Changing side chains on a minibinder against the head closure knob

The binder covered a surface of the head closure knob made mostly of beta strands, with a loop at one edge. Isoleucine, valine and leucine side chains formed a nonpolar patch there, bordered by lysines, aspartates and a tyrosine. All structures and outcomes described here came from a model's predictions, and none was measured in an experiment.

Target sequence: MYKDKVTIKRSQIVLLEDGSDKYNLAEIYVDIPCKLSQNNRSILSDKNDRATSISEDYILTLSPNYELKPNDVAIITTNLNQKLILDIIKPFKYPTHMEVSVRKKSDA

Starting sequence of the 78-residue helical minibinder: SARARRRDIVQYLEMYMNGGLSFAQRQVIKQELLEAQPEGARRTLRRRLRAASRGEQRAIMREKLEEFRRELAREANQ

The predicted pose of the binder on its target:
Amino acid sequence: MYKDKVTIKRSQIVLLEDGSDKYNLAEIYVDIPCKLSQNNRSILSDKNDRATSISEDYILTLSPNYELKPNDVAIITTNLNQKLILDIIKPFKYPTHMEVSVRKKSDA
Amino acid sequence: SARARRRDIVQYLEMYMNGGLSFAQRQVIKQELLEAQPEGARRTLRRRLRAASRGEQRAIMREKLEEFRRELAREANQ
């Protein structure tokens, strides 16, 4: 049932020839099968949610054989070709699958 | 395909303009935009983005969004 795809990028800092730092995101995995599910909208029932920020939390489900880390970035292509870019919060491995909390961070 | 890639870039740039992205998410969009450029234009755009304030970077992203939208519109009419 994994009809979505995800590409995982991980941060690194690379020194450039001019001596400055380049914040680079290395591709760790490309287009791996996954399922993206949206969490409940409980974050929208509070007065704090109304106008300032809404964190859209998702669950990314995929094979437990992949190694994802907090602060990785997930580029997701849904089976309808919708693109999302989400931050990896915390992976949880189970024997048959992995569930990963992912978030679109809102600016205040 | 090149058309599909331009559609992806438009979606990423729209996300950028809507705001609410983390630093890492913004860097992903910049990286995708740069990789979609021809080699010479890529270097020029990279320098322009590096020299720009965050507000100027937003203006550059808006400029590129309009550019890609026009390209997609021209392709739809062919």

The binder's first two helices lay across the patch, with Y12, M15, Q25, V28 and I29 gathered around target I85. Polar side chains reached the border, including target K9, K83 and D87. Each variant was made from the current lead, the best design up to that point, and compared with it.

The first variant carried Y16->W, at a position in helix 1 where the tyrosine had no lasting contact with the target. It was predicted to bind better and became the current lead. The tryptophan made no lasting contact either. Elsewhere, binder Q25 lost a hydrogen bond to the backbone of target R103, binder R54 lost a salt bridge to target D107, and binder E32 came near the like charge of target E27. These contacts did not explain the gain.

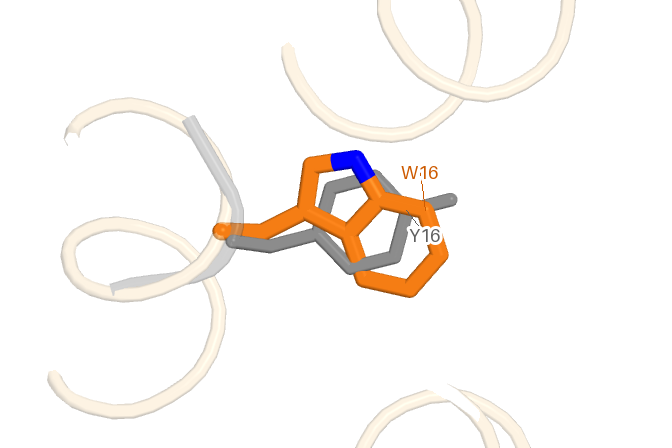
Y16->W is shown with no target residue near enough to draw; in the close-ups, old side chains are gray, new ones orange and target residues blue. Dashes in these pictures mark polar contacts in a single prediction; the description keeps to bonds found in a majority of the models.

Next came F23->R, I29->S and E32->Q, all in helix 2. Binder F23 had rested against target Y23 and binder I29 against target I85, while binder E32 had formed a salt bridge with target K9 near target E27. This variant ranked far lower and was dropped. It could not be placed on the target with confidence. Giving up nonpolar contacts and a charge pair at once probably removed too much support, though the share of each change was unknown.

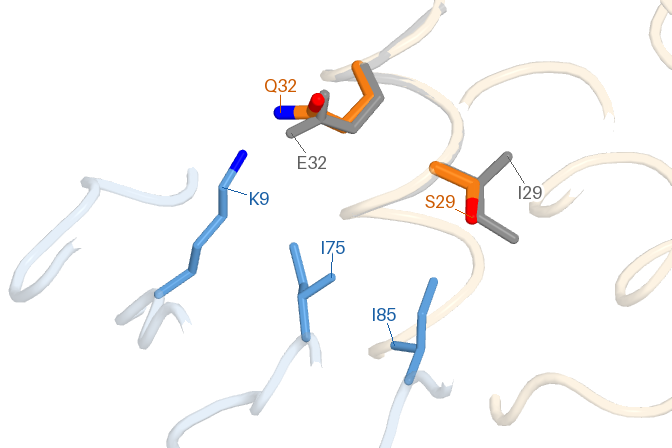
E32->Q and I29->S are laid onto the earlier design's pose beside target K9, I75 and I85.

G20->Y altered the loop between the first two helices, where the glycine had only grazed target K104 and K105. The change was predicted to be harmful, so glycine stayed. The tyrosine merely brushed target K105 and S106, and binder Q25 lost its hydrogen bond to target D87. Glycine permits backbone shapes that other residues resist, and replacing it may have shifted the start of helix 2.

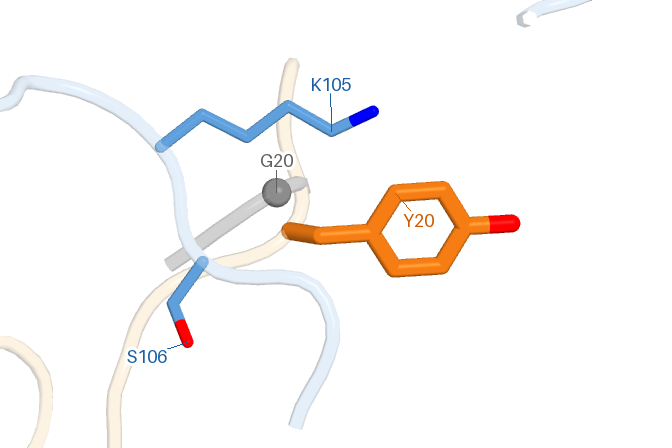
G20->Y appears with target K105 and S106.

In helix 2, Q27->N shortened a side chain that had lain against target Y23. The variant ranked lower and was set aside. Asparagine still touched the same tyrosine, so the contacts offered no clear reason. The shorter side chain may have covered the ring less well.

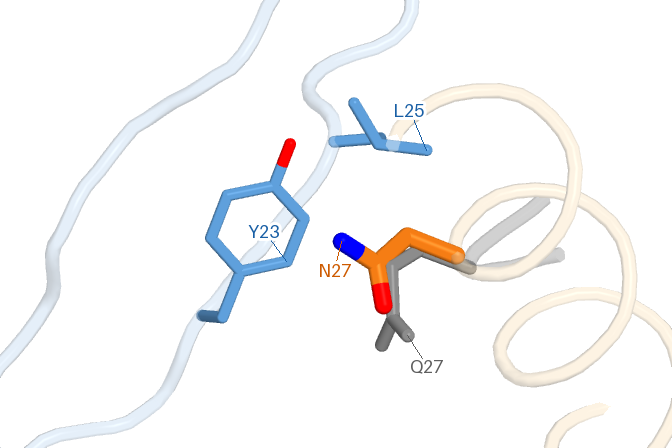
Q27->N is shown near target Y23 and L25.

S22->H replaced the loop serine just before helix 2, which had hydrogen-bonded to target D87. Predicted binding was far worse, and the current lead was kept. No reliable arrangement of the complex emerged. Histidine can also donate a hydrogen bond, but its ring probably could not do so from the space that a small hydroxyl had occupied.

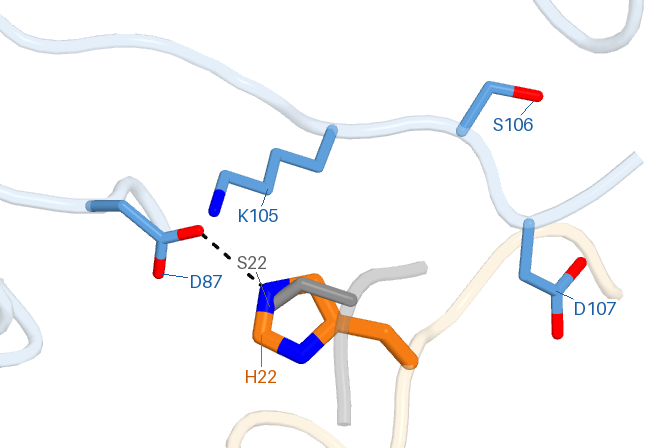
S22->H is drawn with target D87, K105, S106 and D107.

Another variant combined Q25->L in helix 2, R43->K in helix 3 and E67->D in helix 4. In the current lead, Q25 sat against target I85 and D87 and hydrogen-bonded to target D87 and the backbone of target K104. The other two residues had no persistent target contact. The combination ranked far lower and was discarded, with its position on the target left uncertain. Leucine cannot make glutamine's side-chain hydrogen bonds, which made Q25->L the likeliest cause, although it was not tested alone.

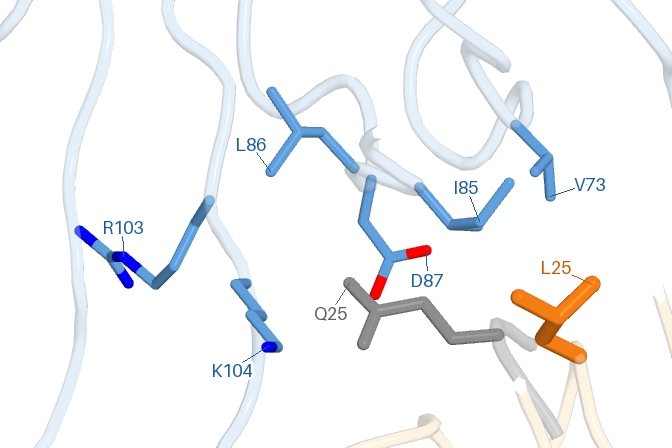
Q25->L is shown among target V73, I85, L86, D87, R103 and K104.

Q11->T and Y12->L in helix 1 were tried with K30->S in helix 2. Binder Q11 had leaned on target K83 and hydrogen-bonded to its backbone, binder Y12 had covered target I75, K83 and I85, and binder K30 had no regular partner on the target. The variant was predicted to bind far worse and was not kept. The model could not settle on a placement for it. Threonine may have been too short to reach the target backbone, but that effect could not be separated from those of the other changes.

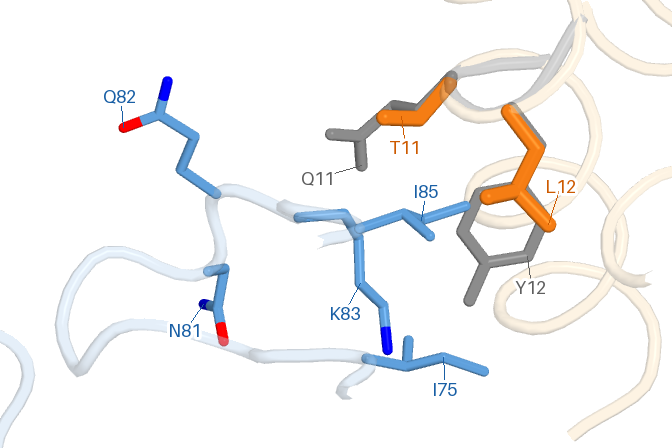
Y12->L and Q11->T are overlaid on the earlier design's pose with target I75, N81, Q82, K83 and I85.

D8->W in helix 1 came with F23->V in helix 2 and R46->Y in helix 3. Binder D8 had lain against target K83 in a salt bridge, and binder F23 had touched target Y23, whereas R46 made no lasting target contact in the current lead. Together the changes were predicted to be very harmful, and none was retained. There was no dependable complex to inspect. Losing the charge that complemented the lysine and losing the aromatic contact were both plausible causes.

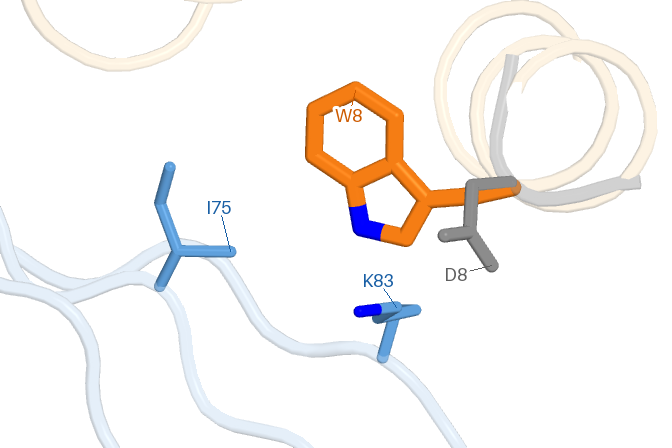
D8->W is placed on the earlier design's pose next to target I75 and K83.

Y12->M, on its own, exchanged the helix 1 ring that had covered target I75, K83 and I85 for a flexible chain. It ranked lower, leaving the current lead in place. Methionine still reached target K83 and I85 but no longer I75, and binder M15 picked up a contact with target L84. That addition apparently did not make up for the altered fit at position 12.

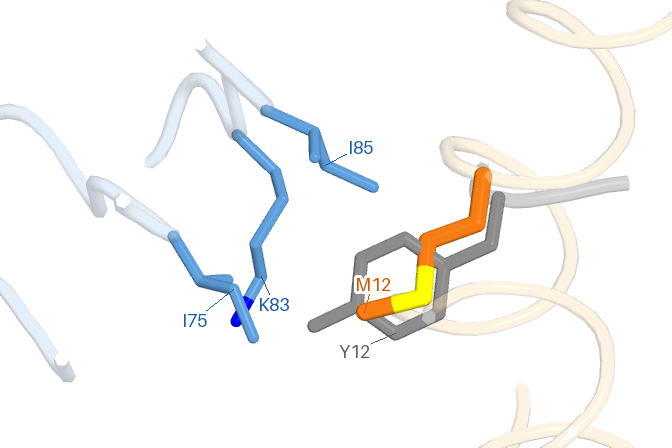
Y12->M is shown against target I75, K83 and I85.

I29->L moved the branch point of a helix 2 side chain that had rested on target I85. The variant was predicted to bind far worse, so isoleucine remained. Its docking was too uncertain to yield contacts. Since the two residues match in size and are both nonpolar, the result suggested that exact shape mattered here, either against the target or within the binder.

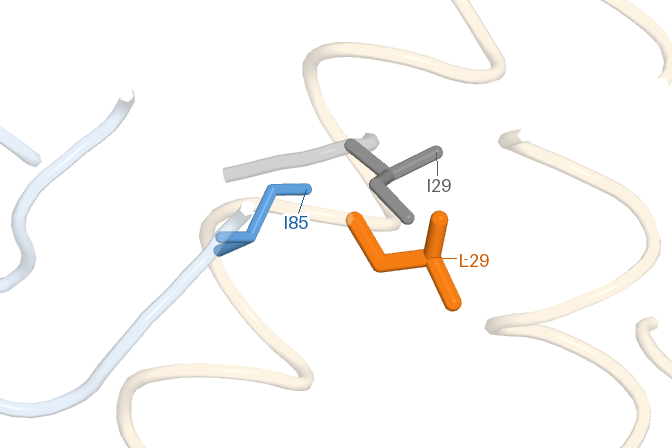
I29->L appears beside target I85.

S22->P put proline in place of the loop serine that had hydrogen-bonded to target D87. This was predicted to be harmful and was not carried forward. Proline touched target K105 but had no hydroxyl to offer the aspartate, and binder Y12 lost contact with target I75. Along with the histidine result, this pointed to a preference for a small hydrogen-bond donor at this position.

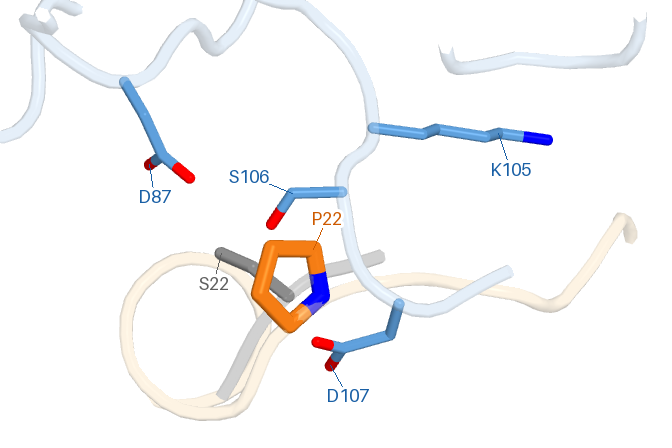
S22->P is drawn with target D87, K105, S106 and D107.

M15->I changed a helix 1 residue that had lain across target K83 and I85. The variant ranked higher and became the current lead, now carrying both W16 and I15. Isoleucine kept the contact with target I85, while the one with K83 was absent in this comparison. The gain therefore did not come from new partners. A stiffer, branched side chain may have fitted the nonpolar patch better and had less freedom to lose on binding.

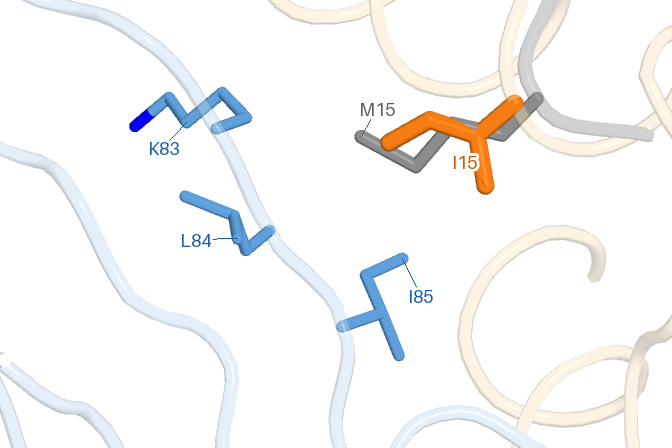
M15->I is shown with target K83, L84 and I85.

Y12->I in helix 1 was combined with Q25->Y and V28->Y in helix 2. Binder Y12 had touched target I75, K83 and I85, and binder Q25 had met target I85 and hydrogen-bonded to target D87. Binder V28 had nestled among target L25, V73, I75 and I85. The variant ranked far below the current lead and was dropped. No trustworthy placement was found. Tyrosines at such enclosed positions probably crowded the interface, although no single change could be blamed.

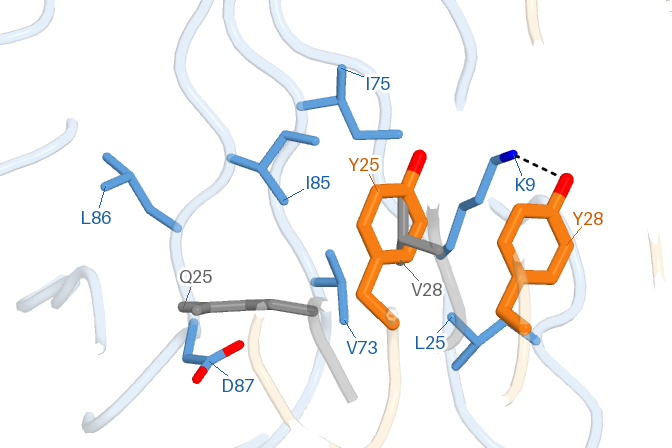
Q25->Y and V28->Y are shown among target K9, L25, V73, I75, I85, L86 and D87.

K30->I replaced a helix 2 lysine that had no persistent contact with the target. It was predicted to be harmless but brought no gain, so the current lead stood. Isoleucine did not engage the target either. Consecutive helix residues point in different directions, which may be why this position was tolerant while binder position 29 was sensitive.

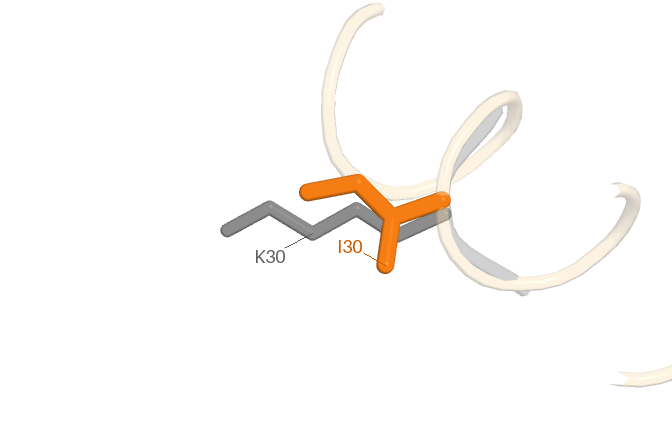
K30->I is shown with no target residue close enough to draw.

E71->V removed a charge from helix 4, at a residue with no regular target partner. The variant ranked about level with the current lead and was not adopted. Valine likewise stayed clear of the target, consistent with a position that had little bearing on the interface.

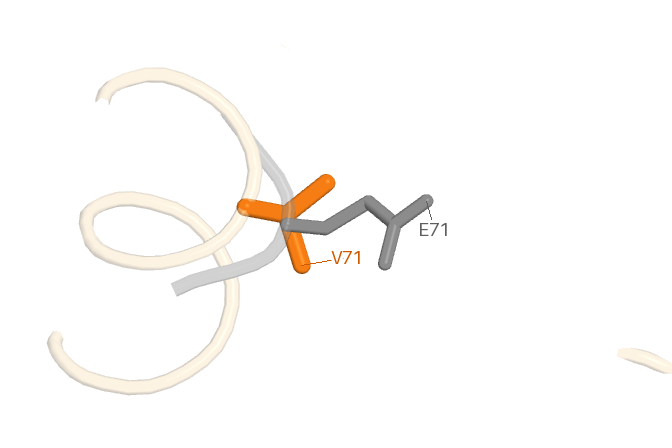
E71->V appears without target residues, as none lies near enough.

A further variant joined Y12->G and N18->E in helix 1 with E71->V in helix 4. Binder Y12 had covered target I75, K83 and I85, while neither N18 nor E71 had held a lasting target contact. It was predicted to bind far better and became the current lead, with all three changes carried forward. The glycine only skimmed target K83, binder E18 formed a salt bridge with target K104, and binder E32 switched its salt bridge from target K9 to target K83.

The new charge pair may have secured the edge of the site, and removing the ring may have opened a path between binder E32 and target K83. Methionine at position 12 would still have occupied that space, which could account for its different outcome. E71->V had been neutral alone, making the helix 1 changes the likelier source of the gain, but neither was isolated.

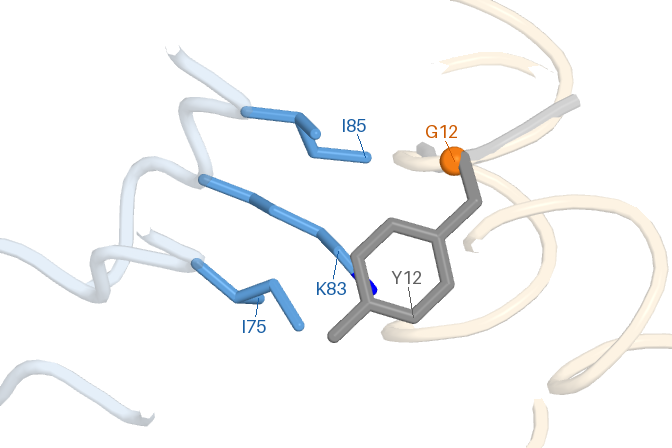
Y12->G is shown with target I75, K83 and I85.

I15->K introduced a positive charge into helix 1, where the isoleucine of the current lead rested against target K83 and I85. The variant ranked far lower, and isoleucine was retained. The lysine made only glancing contact with target K83 and no longer lay on target I85. It probably suited neither the nonpolar patch, which methionine and isoleucine had both covered, nor the positive charge beside it.

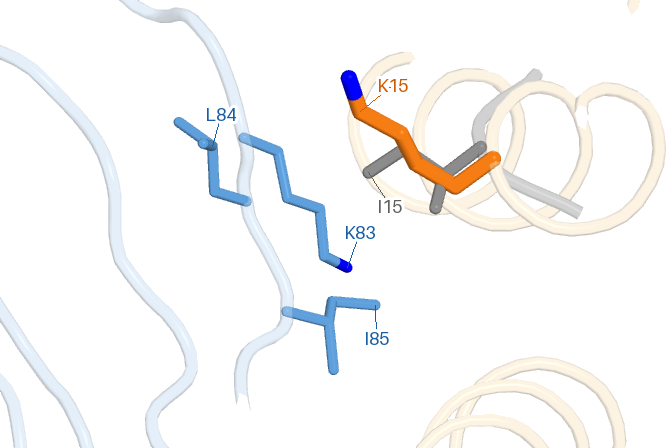
I15->K is drawn beside target K83, L84 and I85.

The best design overall carried Y12->G, M15->I, Y16->W, N18->E and E71->V. It was predicted to bind far better than the starting design, and its interface was modelled with confidence.

Final sequence: SARARRRDIVQGLEIWMEGGLSFAQRQVIKQELLEAQPEGARRTLRRRLRAASRGEQRAIMREKLEEFRRVLAREANQ

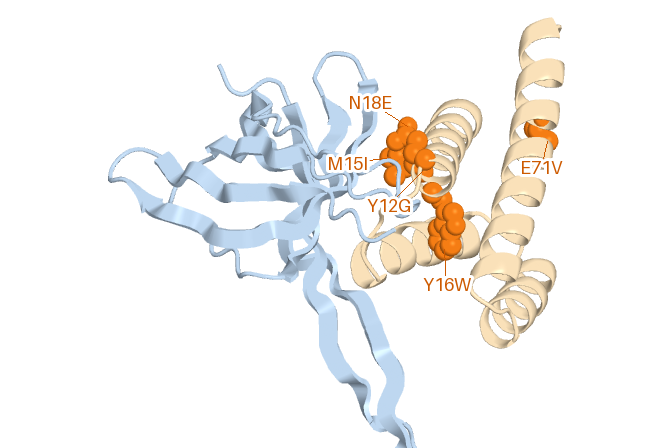
The whole final complex is shown with the target in pale blue, the binder in pale orange and the side chains that differ from the start as orange spheres.

Against this target, the predictions favored compact, branched, nonpolar side chains around target I85. Binder I15, V28 and I29 supplied them, with V28 also reaching target L25, V73 and I75. To one side, the aromatic F23 and the long amide Q27 of the binder lay against target Y23. Tryptophan was preferred over tyrosine at binder position 16, for reasons the contacts did not reveal.

Around that center, the favored design had hydrogen-bonding groups of suitable reach: binder S22 and Q25 for target D87, Q25 also for the backbone of target R103, binder Q11 for the backbone of target N81 and K83, and binder Q31, which was never varied, for target K9 and the backbone of target L25. Acidic side chains met the bordering lysines, with binder D8 and E32 at target K83 and binder E18 at target K104. Glycine at binder position 12 and glutamate at 18 were supported only as part of a combination.

The predictions argued against lysine at binder position 15, leucine at 29, methionine at 12, a shorter amide at 27, and larger residues in place of the loop's G20 and S22. They also disfavored combinations that stripped away polar partners or put large rings at binder positions 25 and 28. Binder positions 30 and 71, which did not engage the target, appeared to leave more freedom of choice.